Student: The target is a bacterial DNA-binding transcriptional regulator of the MarR family: MRDPDQSVGFLVNDVARLLRRNFNRRAQELGLSLAQWQALAYLSRQEGVNQVTLAESLEVQPMTLARLIDRLQEAGLVARRPDLDDRRAFRLYLTAAAQPLLDRMWALATETREEAMAGMRDRTKQVLIDALRHMKRNLIEVESEGDSIGRRPEKAFSDAAERS
The starting design is a 70-residue minibinder: GDEDEDEDEDEIEAEVEAEHDVLRDLIMFGLLFGMLSNPDLTDEEFMEYVRESRRILREFKAWLREKFRQ
How does it sit on the target?

Tutor: Every structure and outcome here is a computed prediction, unconfirmed by experiment. The binder uses two helices joined by a loop. On the first, F29, L32, F33 and L36 lie against a largely nonpolar surface that includes target L19, F23, W37, W106 and A109. On the second, F46, M47 and V50 surround target Y42, while binder D43 and R54 form salt bridges with target R45 and E59, respectively.

Student: How would you categorise R54N: affinity-enhancing, affinity-reducing or affinity-neutral?

Tutor: Strongly affinity-reducing, by prediction. Binder R54 lies against target E56, S57 and E59, hydrogen-bonding to the E56 backbone and pairing with the E59 charge. Asparagine is neutral and probably too short to replace those interactions. No reliable bound arrangement emerges, so R54 stays.

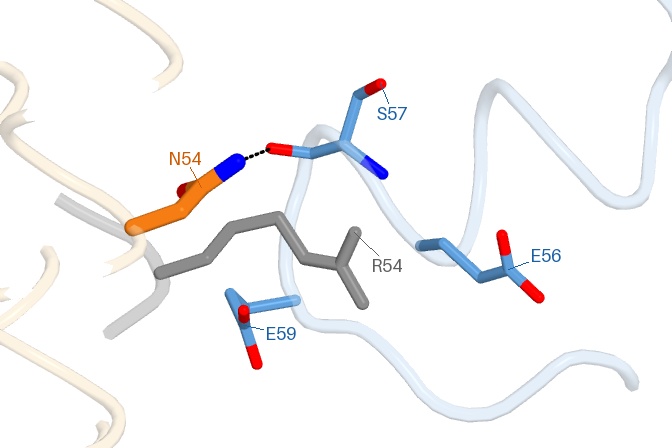
Binder R54N near target E56, S57 and E59, with the old side chain gray, the new one orange and target residues blue. Here and below, any dashes link polar atoms that lie close in one sampled model; some don't hold up in repeat predictions, and the text doesn't count them.

Student: Do L32K and L57K together make this binder stickier?

Tutor: No, it is predicted to be far less sticky. Binder L32 rests on target W37 and Q38, and binder L57 on target E59. Burying a lysine beside tryptophan may be costly, but the variant's placement is uncertain and neither mutation can be blamed alone. Both are dropped.

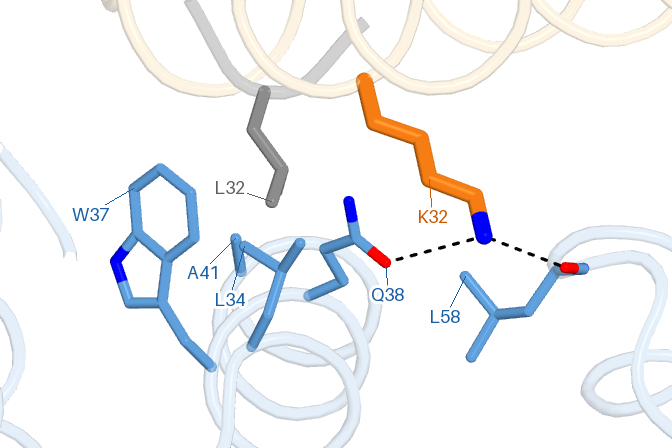
Binder L32K with target W37, Q38, A41 and L58.

Student: Is the F29A variant worse at binding than the best design so far?

Tutor: Yes, it is predicted to be worse. Binder F29 covers target L19, R20 and F23, a patch that alanine's methyl group probably cannot fill. The variant has no convincing fit, and the ring is retained.

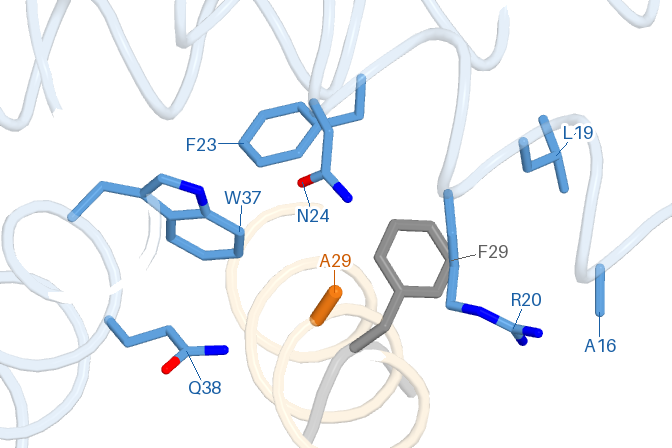
Binder F29A with target L19, R20, F23 and W37.

Student: Does H20F with R54P disrupt association with the target?

Tutor: Yes, modelled association is severely disrupted. Binder H20 and R54 both contact target E59, and their replacements cannot be placed reliably. Proline removes the salt bridge and may distort the second helix, though the effect of H20F cannot be separated out. Neither is kept.

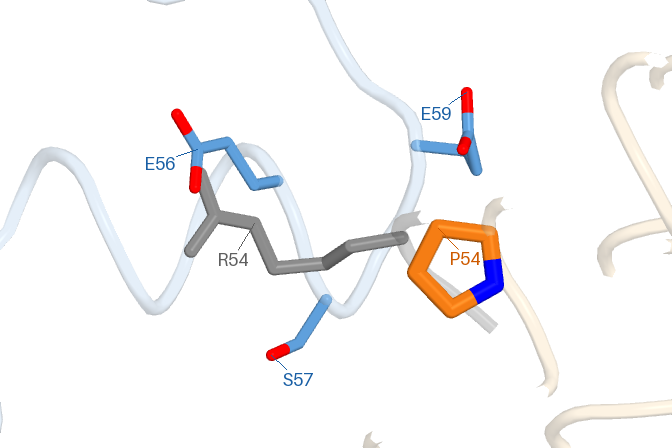
Binder R54P with target E56, S57 and E59.

Student: Which affinity category does F33L fall into?

Tutor: Sharply affinity-reducing, as computed. Binder F33 nestles among target L19, F23, A109 and T112. Leucine is also hydrophobic, yet gives no trustworthy complex, which suggests that this site needs the ring's size or flat shape. F33 stays.

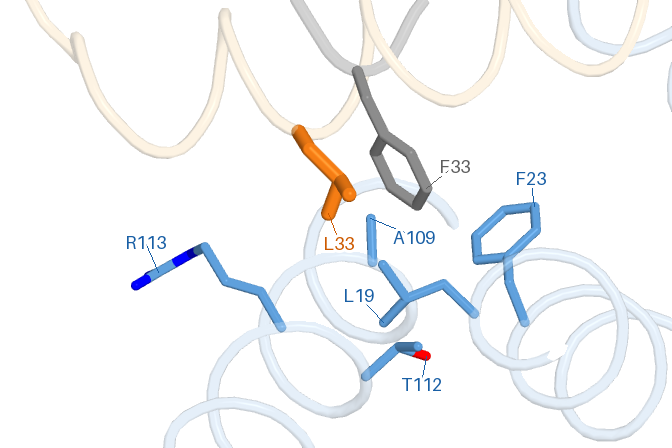
Binder F33L with target L19, F23, A109 and T112.

Student: Does M28Y plus F29M make it stickier?

Tutor: No, less sticky in the prediction. Binder M28 touches target Q38 and L58, while binder F29 covers the patch around target F23. The new contacts are uncertain: tyrosine might crowd its site, methionine might fill the ring's space poorly, or both. The pair is dropped.

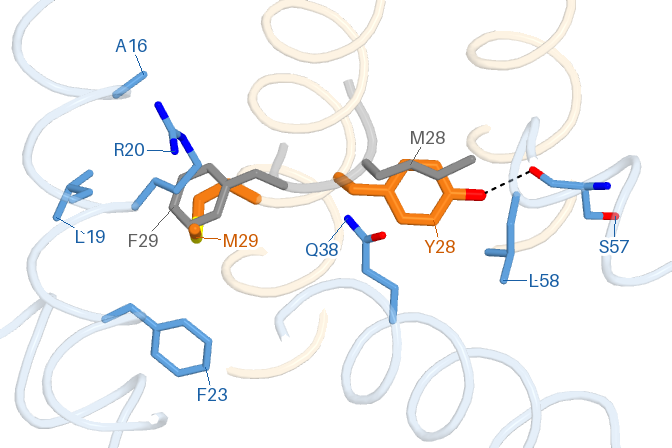
Binder M28Y and F29M with target L19, R20, F23, Q38 and L58.

Student: Does the L36G variant bind worse than the best design so far?

Tutor: No, predicted binding is equivalent. Binder L36 leans on target W106 and A109, whereas glycine only grazes target W106 and R113. The backbone of binder F33 gains a hydrogen bond to target R113, perhaps offsetting the lost packing. With no net gain, leucine stays.

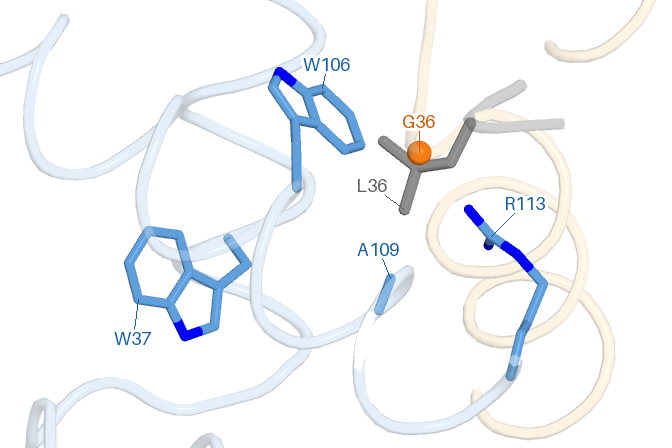
Binder L36G with target W37, W106, A109 and R113.

Student: Does L26Y disrupt association?

Tutor: No, modelled association is essentially unaffected. Binder L26, on the first helix, rests against target R20, while tyrosine just brushes target N13 and R20, suggesting that this packing matters little. Elsewhere, binder T42 loses a backbone hydrogen bond to target R45, among other shifts. The starting design remains the best design so far.

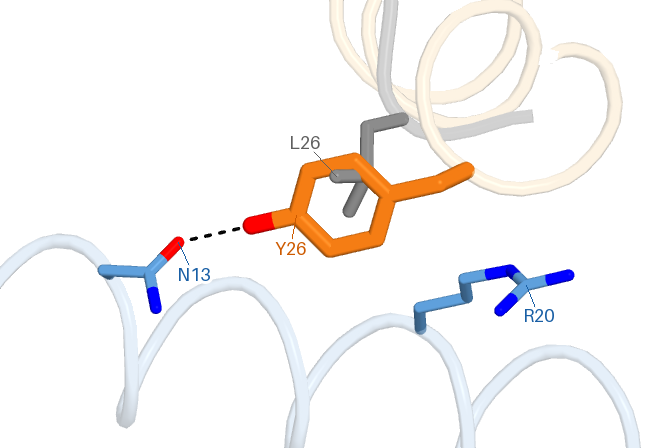
Binder L26Y with target N13 and R20.

Student: How would you categorise Y49R together with K61R?

Tutor: Affinity-enhancing, by prediction, so both are carried forward. On the binder's second helix, K61 has no lasting contact, but R61 forms a salt bridge with target E59, whose backbone also gains a hydrogen bond from binder H20. Binder Y49 hardly reaches target K136, and R49 puts a like charge near it. The new bridge is a plausible explanation, but neither mutation is tested alone.

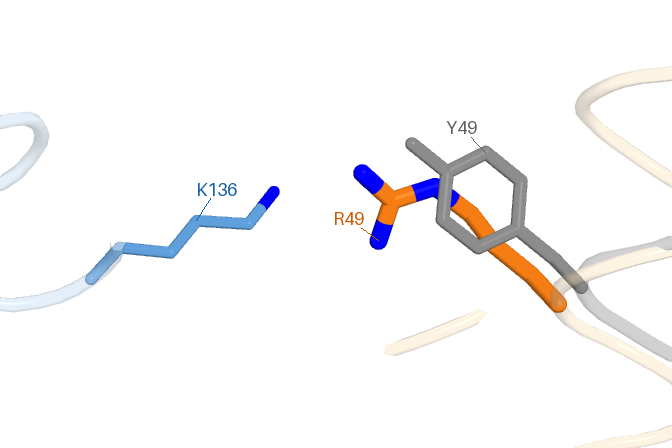
Binder Y49R with target K136.

Student: Does L32F make the binder stickier?

Tutor: Yes, it is expected to be stickier. Leucine here contacts target W37, Q38 and A41; phenylalanine keeps those and also reaches target Y42 and L58, apparently filling the hollow more completely. Binder R54 also gains a salt bridge with target E56. This becomes the best design so far.

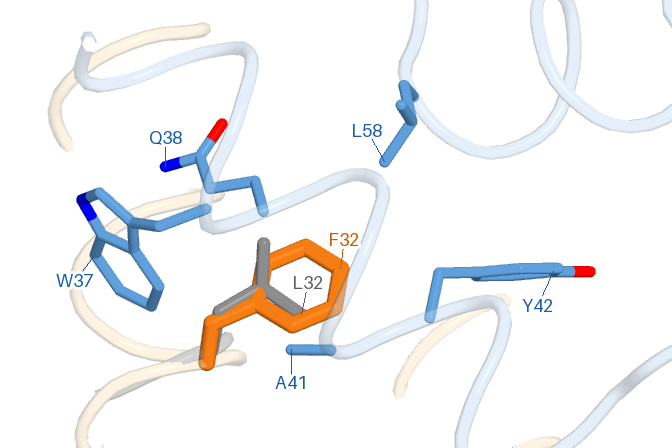
Binder L32F with target W37, Q38, A41, Y42 and L58.

Student: Is a variant with F32L and D43N worse at binding than that design?

Tutor: Yes, predicted binding is worse. Returning to leucine gives up target Y42 and L58, and binder N43 offers target R45 a hydrogen bond in place of a salt bridge. The previous variant suggests that losing the ring contributes, while the cost of losing the charge is unknown. F32 and D43 stay.

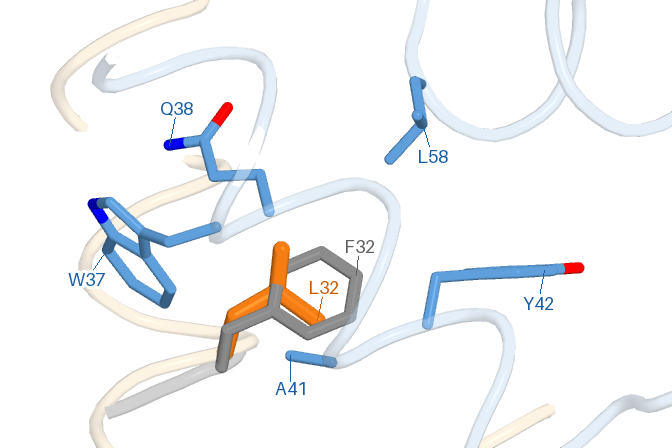
Binder F32L with target W37, Q38, A41, Y42 and L58.

Student: Do V16I and L36F disrupt association?

Tutor: No, computed association is about the same. Binder position 16 has no persistent contact either way. At position 36, phenylalanine keeps leucine's contacts with target W37, M105, W106 and A109, and trades target F23 for A41. Binder R54 loses its bridge to target E56. The extra bulk seems tolerated, but neither mutation is adopted.

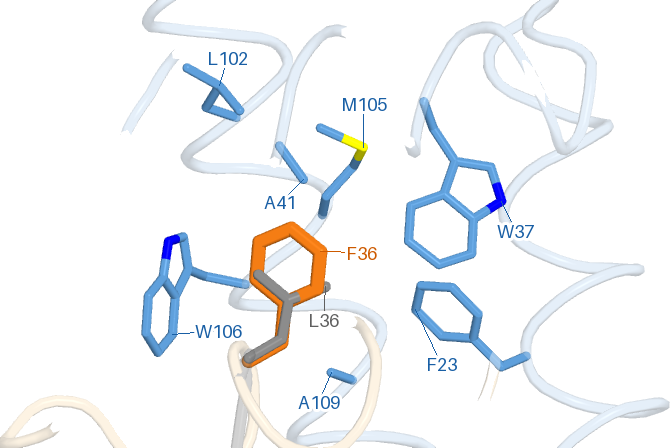
Binder L36F with target F23, W37, A41, M105, W106 and A109.

Student: Is F32N affinity-enhancing, affinity-reducing or affinity-neutral?

Tutor: Heavily affinity-reducing in the prediction, with no dependable bound structure. A small polar amide probably cannot replace a ring wedged among target W37, A41, Y42 and L58, and would pay a price for shedding water there. The binder keeps F32.

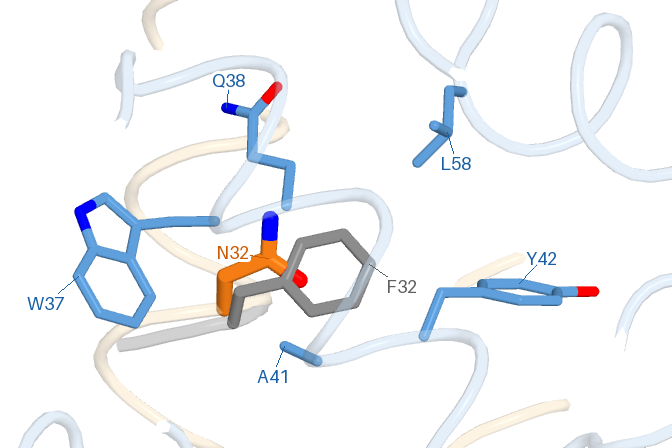
Binder F32N with target W37, Q38, A41, Y42 and L58.

Student: Do E17Q and L26Q make it stickier?

Tutor: Yes, stickier as modelled, and both are carried forward. Binder position 17, on the first helix, only skims target Q61 before and after. Binder Q26 touches target R20 less than leucine does, and binder R54 loses its bridge to target E56. These contacts do not explain the gain, and neither mutation can take sole credit.

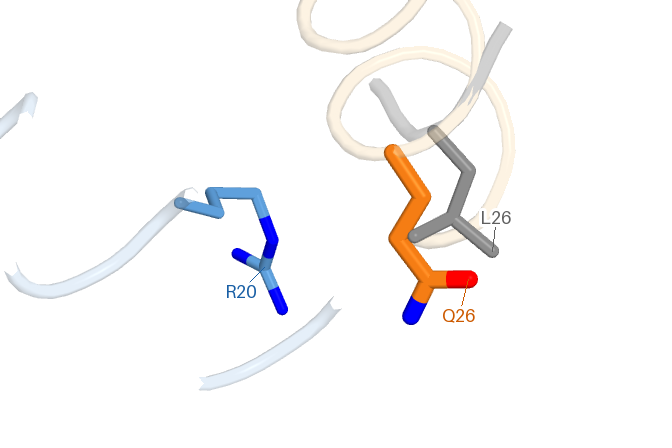
Binder L26Q with target R20.

Student: Is the P39Y variant worse at binding than the best design so far?

Tutor: Yes, it is computed to be worse. Both residues rest on target W106 from the binder's loop. However, binder F33 loses target L19 and binder R61 loses its bridge to target E59, although binder R54 regains its bridge to target E56. Proline's rigidity may help position the helices, and it stays.

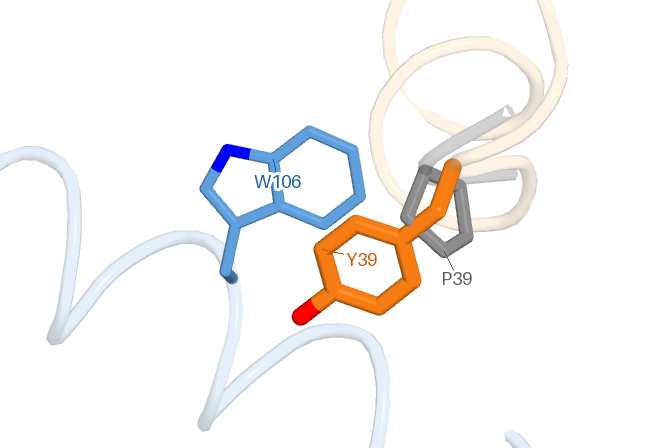
Binder P39Y with target W106.

Student: Does E66Y disrupt association?

Tutor: No, predicted association is essentially unaffected. Neither side chain holds a contact with the target from this spot late in the binder's second helix. Binder H20 gains a hydrogen bond to the backbone of target E59 without evident benefit, so the mutation is left out.

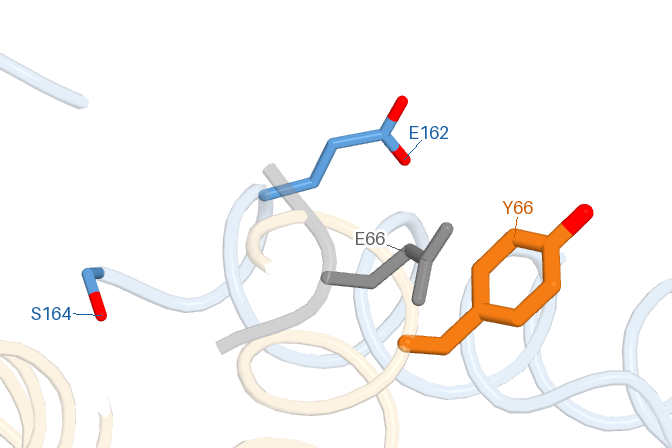
Binder E66Y with target E162 and S164.

Student: Which design is best overall?

Tutor: The one carrying E17Q, L26Q, L32F, Y49R and K61R. It is predicted to bind far better than the starting design, with a confidently modelled interface.
Its sequence is: GDEDEDEDEDEIEAEVQAEHDVLRDQIMFGLFFGMLSNPDLTDEEFMERVRESRRILREFRAWLREKFRQ

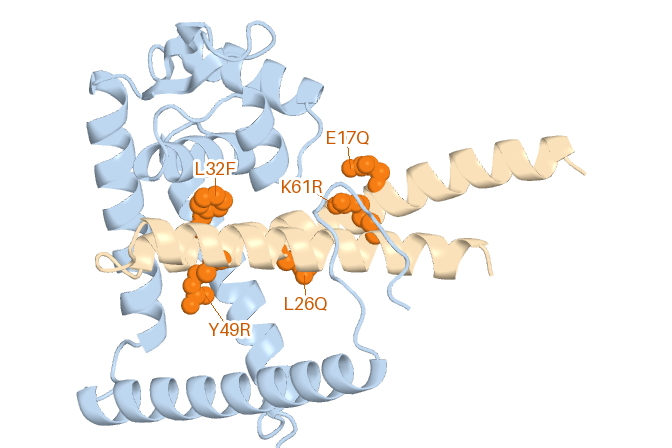
The whole final complex, with the target pale blue, the binder pale orange and side chains that differ from the start as orange spheres.

Student: What does this target want from a binder?

Tutor: The predictions favor phenylalanines at binder positions 29, 32 and 33, filling the nonpolar surface around target L19, F23, W37, Y42 and L58. They also favor a long, positive side chain facing target E59: arginine at binder position 54, and possibly at 61, whose benefit appears only alongside Y49R. Proline suits the loop at 39. Binder D43 pairs with target R45, and binder F46, M47 and V50 cover target Y42, though their individual worth is untested. Binder positions 26, 36 and 66 look more forgiving.

The predictions argue against shrinking those three rings, putting a polar residue at 32, trading away the arginine at 54, or replacing the loop proline with a bulky residue such as tyrosine.